A binder to this TRAM domain-containing protein from Verrucomicrobiota faces a problem of mixed chemistry. The site spreads across strands and loops, where hydrophobic side chains lie among acidic and basic ones. Covering the nonpolar surface also takes water away from the neighbouring charges, which then need suitable partners. All structures and binding outcomes described here come from computation, not measurement.

Target sequence: MQRPKVDDQLTLLTDTGKAEALCAEVLDDPAVEDGIILKVLARGSFERGQQCWIEDEDGSKIGATVKGVEPKQTIDTEVTLSAVLPSE

Starting antibody Fv: VH: EVQLVQSGAEVKKPGDSLKISCKGSGYTFTDYPIGWVRQKPGKGLEWMGIIFPGNSDTRYSPSSLGQVSISVDKSISTAYLQWSSLKASDTAMYYCARLYYDESLGYYTPAFAYWGQGTLVTVSS VL: QSVLTQPPSVSAAPGQKVTISCSGSNSSFALFGASWYQQLPETAPKLLIYEHDERPSGIPDRFSGSKSGTSATLGITGLQTGDEADYYCGTYDPRKETFVFGTGTKVTVL

The predicted pose of the binder on its target:
Amino acid sequence: MQRPKVDDQLTLLTDTGKAEALCAEVLDDPAVEDGIILKVLARGSFERGQQCWIEDEDGSKIGATVKGVEPKQTIDTEVTLSAVLPSE
Amino acid sequence: EVQLVQSGAEVKKPGDSLKISCKGSGYTFTDYPIGWVRQKPGKGLEWMGIIFPGNSDTRYSPSSLGQVSISVDKSISTAYLQWSSLKASDTAMYYCARLYYDESLGYYTPAFAYWGQGTLVTVSS
Amino acid sequence: QSVLTQPPSVSAAPGQKVTISCSGSNSSFALFGASWYQQLPETAPKLLIYEHDERPSGIPDRFSGSKSGTSATLGITGLQTGDEADYYCGTYDPRKETFVFGTGTKVTVL
């Protein structure tokens, strides 16, 4: 999977199902080789520590861990994810 | 049966204050957001704002922010739209509408499934 | 203020099909699907479609919806004189934190 960009449409795949997400921010994790921190606007419920897959529009996947959950007082939820991009 | 019943038509002059109401019934009022939508004569639908009655969190459209106030009285399952000083350009039909909640997915969809009958507000000198 | 853009009008004979487009910004349909509303003369809007292609109970299957990128489409097949109305799309824009309606389309049955 290539590095996500702001406004990319992503799918979060969990043990309980799929959740649509919009990429809001991508940061490098300087402590982890090829590590990234994503903030996404997502539908659904998430828990800190939860494992999931991030799937892009091409169907490529990477593993991710939920590091933060900030529910908005509206319709969507802000989720912070950590992931490691595959080497090329 | 989910129903939204609005207060009656109003004829006002510029500078008047006004508070119109929307009473919800047939559901748990505090579980569902209520939006306000205006329709000026011969024009389309315009979202004005939305309130989450459980915690009174309120969002306004850019054109409505600072122009109107949205509030609720949870004890009587009623939402309000209020002006401190009406303008002639406030002449419109005003609807309240409730969001759809998808129980199978456990979240709201951005769709207004239930609508009040409308309150016509006429502001003329 | 941003709105979803629709053609002002469409028309067709009874029994024909019409389609109505709804064009948004990059974020308009990025997370949430389109809703579609029918407004008969002097009545409140009625929800026809939500989440791009879902129909509430009581809406006939000749009303259909779809999405492509930043656009949504409402289709009406088997057009009837009772379908003469104004039609609006809508959604929630998560970047702007606003609900948005389309400019509206008048459907005329010839």

Residues are numbered sequentially along each chain, not by an antibody scheme. At the start, VL Glu51 forms a salt bridge with target Arg43, and VL Arg95 with target Asp7, while aromatic side chains gather around target Arg43, Thr74 and Ile75. Each step modifies the baseline, the best design so far.

## Step 1: VH Phe52

Leucine goes in place of VH Phe52, a CDR-H2 residue that rests against target Thr74. Predicted binding is essentially unchanged, and the baseline stands. Leucine makes no consistent contact, and VH Pro110 replaces VL Phe99 against target Ile75. The ring's contact appears dispensable here.

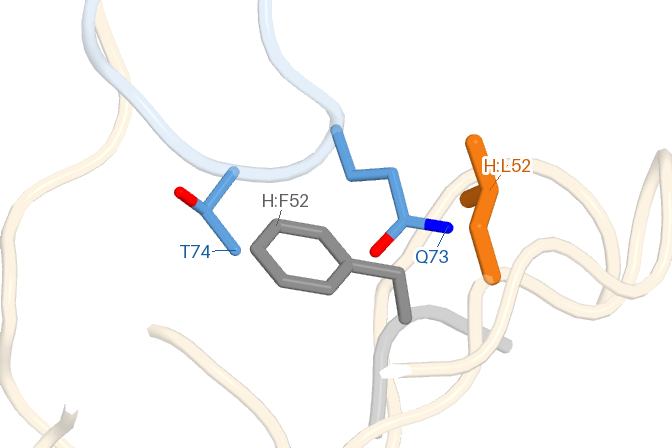
Leucine in place of VH Phe52 near target Gln73 and Thr74, with the old side chain gray, the new one orange and target residues blue. Each close-up shows one of several predicted models, with close polar atoms joined by dashes; only those that persist from model to model count as bonds in the text.

## Step 2: VH Asn55

Serine is put in place of VH Asn55, which only grazes target Gln73. The change is predicted to be neutral and is not kept. Serine grazes the same residue, suggesting that either small polar group suits this peripheral position.

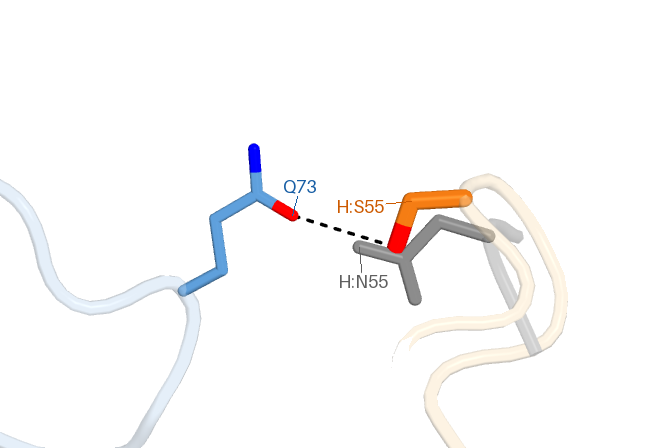
Serine in place of VH Asn55, beside target Gln73.

## Step 3: VH Tyr108 and Thr109

CDR-H3 receives phenylalanine in place of VH Tyr108 and serine in place of VH Thr109. The old residues brush target Ile75 and Arg43, respectively. Predicted affinity rises, and this design becomes the baseline.

Phe108 lies against target Ile75 and forms a backbone hydrogen bond to target Arg43, while Ser109 remains marginal. Removing a hydroxyl and a β-branch may let the loop settle closer, although neither change can be credited alone.

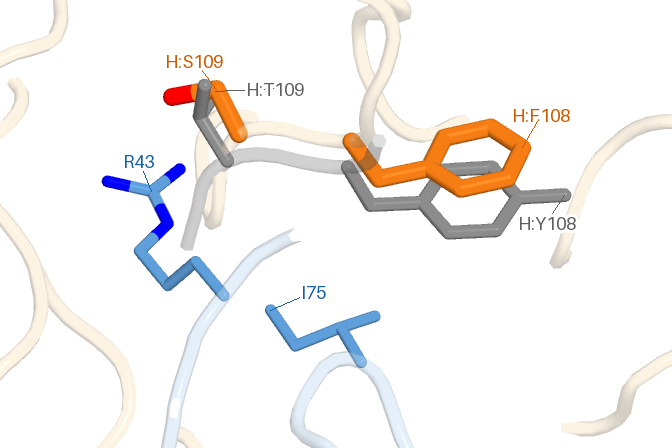
Phenylalanine in place of VH Tyr108 and serine in place of VH Thr109, with target Arg43 and Ile75.

## Step 4: VH Tyr107

Phenylalanine goes in place of VH Tyr107, which covers target Arg43 and Gly44. The variant scores level with the baseline, so tyrosine stays. The new ring keeps the Arg43 contact but not that with Gly44, implying that the hydroxyl adds little.

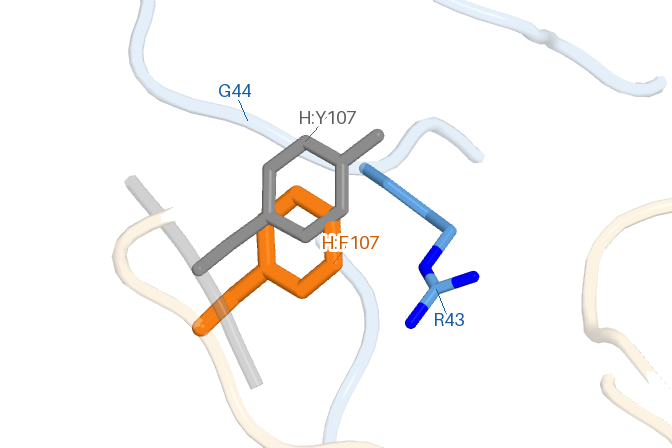
Phenylalanine in place of VH Tyr107, with target Arg43 and Gly44.

## Step 5: VH Phe52, VH Tyr107 and VL Pro94

This step combines glycine in place of VH Phe52, arginine in place of VH Tyr107 and glutamine in place of VL Pro94. On the target, Phe52 contacts Thr74 and Ile75, Tyr107 covers Arg43 and Gly44, and Pro94 skims Leu22, Leu41, Lys72 and Asp76.

By the model, the variant is less likely to bind, and it is dropped. No reliable bound structure emerges, so contacts cannot explain the result. Lost aromatic surface, looser loops and a positive charge near target Arg43 are all possible causes.

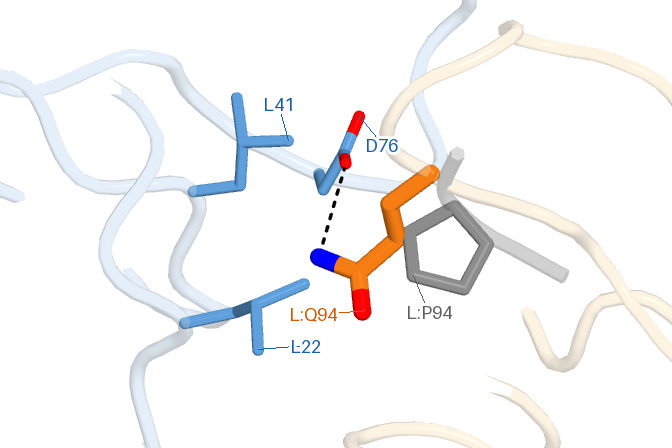
Glutamine in place of VL Pro94, with target Leu22, Leu41 and Asp76.

## Step 6: VL Leu31

Lysine is put in place of VL Leu31, a CDR-L1 residue touching target Glu20, Ala21, Leu41, Ala42 and Arg43. Predicted binding is about the same, and leucine is retained. Lysine lies against target Gln9 instead, and some packing on target Leu22 and Ile75 disappears elsewhere. The contacts do not explain why this is tolerated.

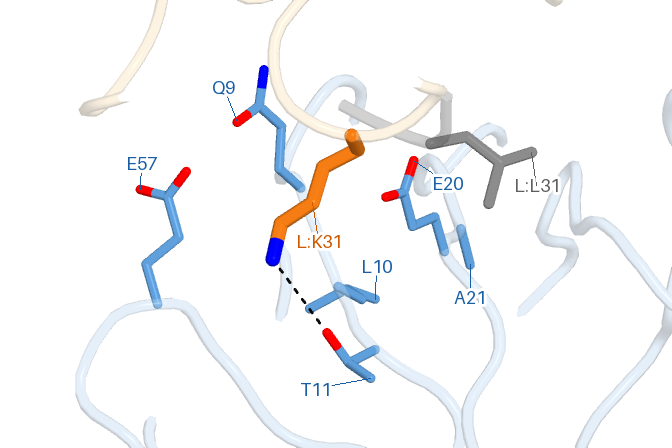
Lysine in place of VL Leu31, with the old binder overlaid on the new pose near target Gln9, Glu20 and Ala21.

## Step 7: VH Asp57 and Pro110

Serine goes in place of VH Asp57, which brushes target Gln73, and isoleucine in place of VH Pro110, which rests on target Ile75. The pair scores below the baseline and is discarded.

Isoleucine still reaches Ile75, but VH Phe108 no longer does. Proline's constrained backbone may help position CDR-H3, though the lost aspartate could also matter.

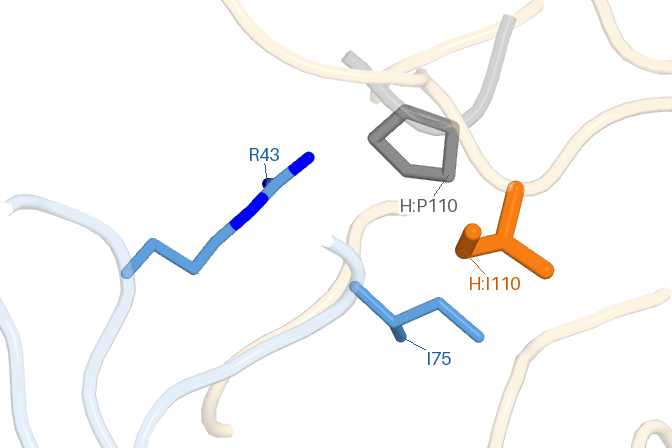
Isoleucine in place of VH Pro110, with target Arg43 and Ile75.

## Step 8: VL Ser28

Asparagine is put in place of VL Ser28, which has no persistent contact with the target. Predicted binding is improved, and the change is carried forward.

Asn28 hydrogen-bonds to target Gln9 and the backbone of target Asp7, and lies against Gln9 and Leu22. Nearby, VL Leu31 shifts from target Glu20 and Ala21 toward Gln9. The amide probably reaches polar partners that are too distant for serine.

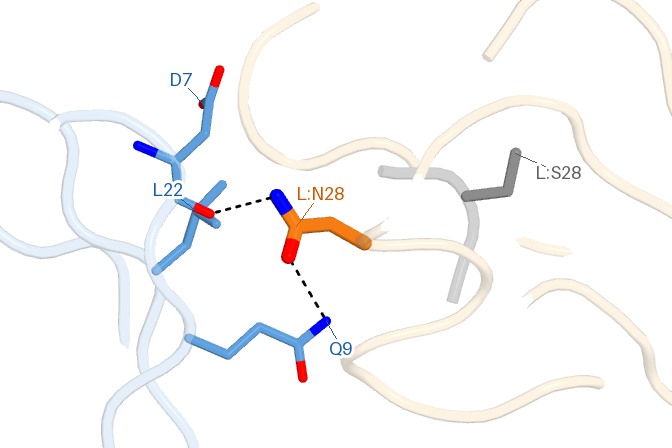
Asparagine in place of VL Ser28, with the old binder overlaid on the new pose near target Asp7, Gln9 and Leu22.

## Step 9: VL Leu31 and Pro94

Valine goes in place of VL Leu31, now against target Gln9 and Leu22, and alanine in place of VL Pro94, which contacts target Leu41. Predicted affinity falls, and neither change is kept.

Valine meets target Ala21, Leu22, Ala42 and Arg43, but alanine hardly reaches Leu41, and VL Asn28 loses its bond to target Asp7. These losses may outweigh the new packing, but the two changes cannot be separated.

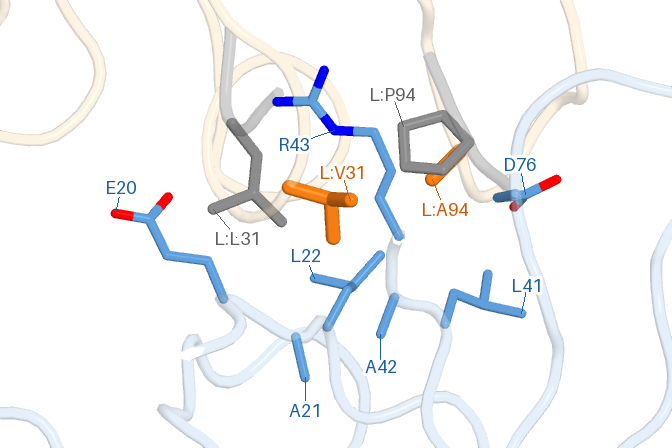
Valine in place of VL Leu31 and alanine in place of VL Pro94, with target Ala21, Leu22, Leu41 and Arg43.

## Step 10: VH Arg59, VL Leu31 and VL Phe32

The changes are lysine in place of VH Arg59, glutamate in place of VL Leu31 and arginine in place of VL Phe32. On the target, Arg59 grazes Thr74, Leu31 contacts Gln9 and Leu22, and Phe32 spans Glu20, Ala42, Arg43, Ile75 and Asp76.

The combination is predicted to be deleterious and is set aside. Lys59 makes no lasting contact, and Glu31 hydrogen-bonds to target Gln9. Arg32 forms a salt bridge with target Asp76, but leaves Ile75 and sits close to the positive Arg43. Repulsion and lost nonpolar contact plausibly cost more than the bridge repays.

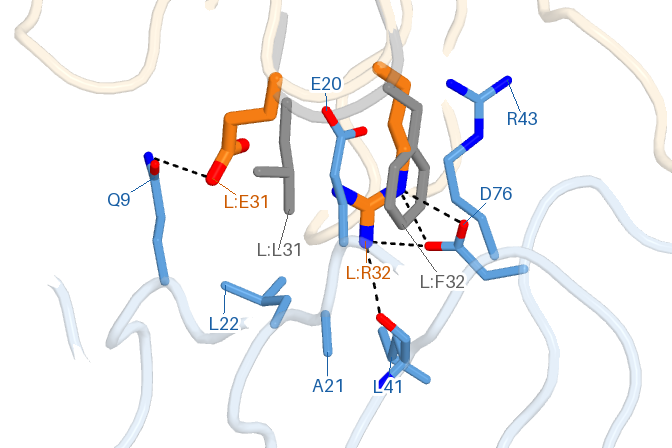
Arginine in place of VL Phe32 and glutamate in place of VL Leu31, with target Gln9, Leu41, Arg43 and Asp76.

## Step 11: VL Phe29, Leu31 and Pro56

VL receives isoleucine in place of Phe29, valine in place of Leu31 and phenylalanine in place of Pro56. Only Leu31 consistently touches the target, at Gln9 and Leu22. Predicted affinity rises sharply, and all three changes enter the baseline.

Val31 keeps those contacts and adds target Glu20 and Ala21, while Ile29 and Phe56 stay off the interface. VL Asn26 takes over the bond to target Asp7 from VL Asn28, and VL Ser27 meets target Leu22. CDR-L1 seems to have resettled. Valine also appears in step 9, so any benefit from it may depend on the residues around it.

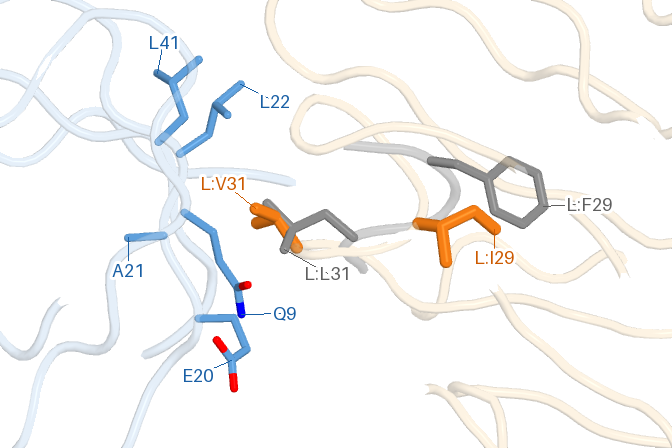
Valine in place of VL Leu31 and isoleucine in place of VL Phe29, with target Gln9, Glu20, Ala21 and Leu22.

## Step 12: VL Val31

Isoleucine goes in place of VL Val31, which sits against target Gln9, Glu20, Ala21 and Leu22. The variant scores far below the baseline, and valine stays.

Isoleucine touches the same residues, although VL Pro94 loses target Leu22. The extra carbon may crowd a close fit, but the contacts alone do not account for so large an effect.

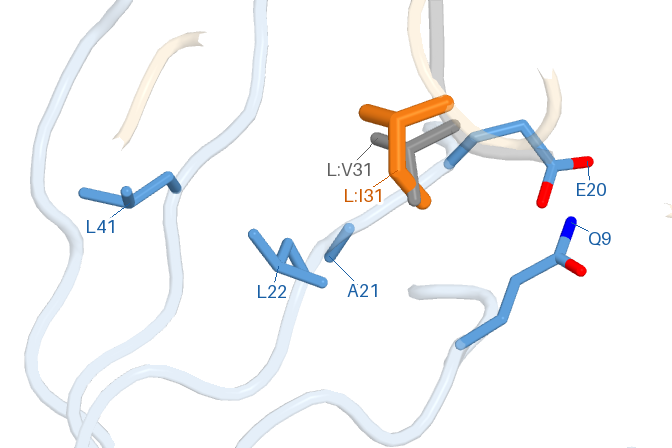
Isoleucine in place of VL Val31, with target Gln9, Glu20, Ala21 and Leu22.

## Step 13: VH Pro110 and VL Glu51

Histidine is put in place of VH Pro110, now lightly touching target Arg43 and Ile75, and aspartate in place of VL Glu51, the salt-bridge partner of Arg43. Predicted binding is greatly reduced, and the baseline holds.

The model cannot place this binder with confidence. Aspartate may be too short to reach the arginine, or histidine may distort CDR-H3.

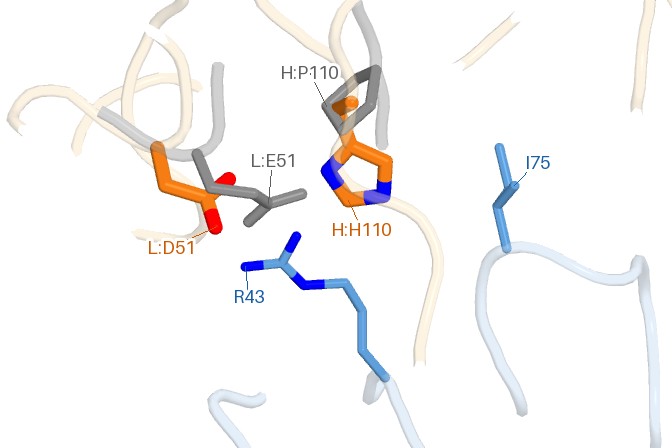
Histidine in place of VH Pro110 and aspartate in place of VL Glu51, with target Arg43 and Ile75.

## Step 14: VL Val31

Tyrosine goes in place of VL Val31, the residue against target Gln9 and Glu20 to Leu22. The model rates this design far less likely to bind, and it is not kept.

Tyrosine hydrogen-bonds to the backbone of target Leu41 and Ala42 but gives up Gln9. VL Asn26 and Ser27 also lose target Asp7 and Leu22, respectively. The bulky ring probably gains its bonds by displacing the rest of the loop.

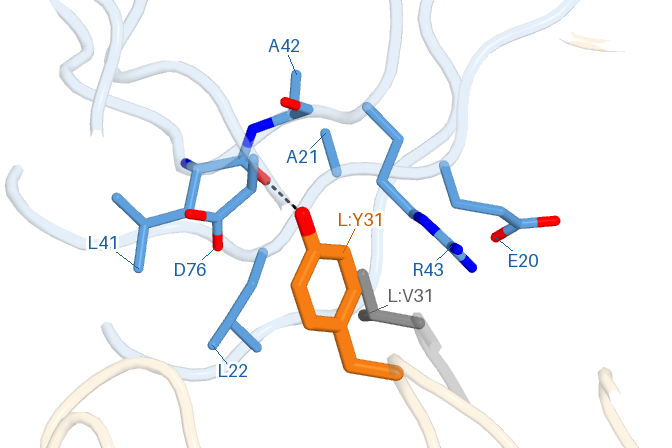
Tyrosine in place of VL Val31, with target Glu20, Leu22, Leu41 and Ala42.

## Step 15: VH Tyr107

Threonine is put in place of VH Tyr107, which still covers target Arg43 and Gly44. Predicted affinity falls steeply, so tyrosine remains.

Threonine merely brushes target Ile75, and VH Phe108 loses its backbone bond to Arg43. Since phenylalanine is tolerated in step 4, the important feature is probably an aromatic ring against the arginine.

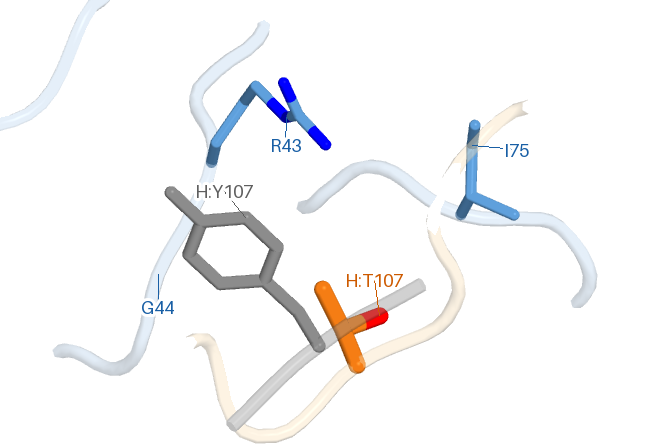
Threonine in place of VH Tyr107, with target Arg43, Gly44 and Ile75.

## Step 16: VL Ser27

Threonine goes in place of VL Ser27, which touches target Leu22. The change is predicted to be neutral, and serine stays. Threonine keeps Leu22 and also reaches target Asp7, a contact that apparently adds little.

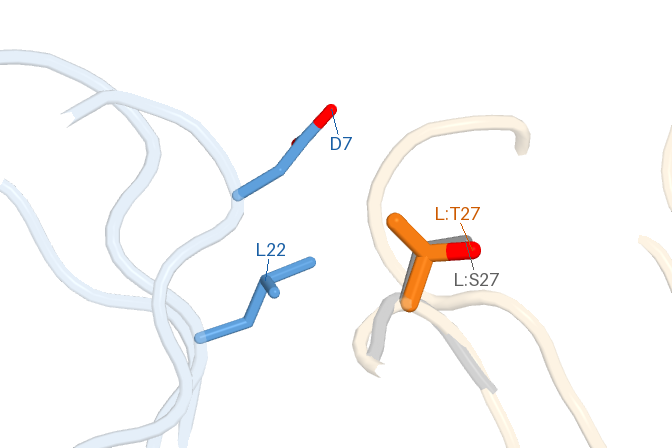
Threonine in place of VL Ser27, with target Asp7 and Leu22.

## The resulting design

The best design is that of step 11, which scores far above the start in predicted binding. It carries VH Phe108 and Ser109 with VL Asn28, Ile29, Val31 and Phe56.

Final sequence: VH: EVQLVQSGAEVKKPGDSLKISCKGSGYTFTDYPIGWVRQKPGKGLEWMGIIFPGNSDTRYSPSSLGQVSISVDKSISTAYLQWSSLKASDTAMYYCARLYYDESLGYFSPAFAYWGQGTLVTVSS VL: QSVLTQPPSVSAAPGQKVTISCSGSNSNIAVFGASWYQQLPETAPKLLIYEHDERFSGIPDRFSGSKSGTSATLGITGLQTGDEADYYCGTYDPRKETFVFGTGTKVTVL

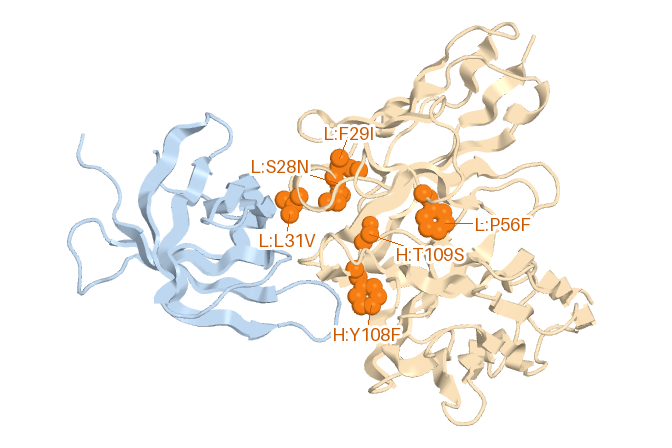
The final complex, with the target pale blue, the binder pale orange and side chains that differ from the start as orange spheres.

The predictions favor a binder that surrounds target Arg43 and Ile75 with aromatic rings at VH 107, VH 108 and VL 32. They favor keeping opposite charges paired: VL Glu51 with target Arg43, VL Arg95 with target Asp7, and VL Glu97 with target Lys72. In CDR-L1, the preferred arrangement has asparagines at VL 26 and 28 and a compact valine at VL 31 against target Gln9 and Glu20 to Leu22, accompanied by VL Ile29 and, in CDR-L2, Phe56.

Modest substitutions appear tolerated at VH 52, VH 55 and VL 27. The predictions argue most clearly against enlarging VL Val31 in this final loop or removing the ring at VH 107. Less directly, because the evidence comes from combined changes, they disfavor placing positive charge beside target Arg43, shortening VL Glu51, and replacing VH Pro110 or VL Pro94.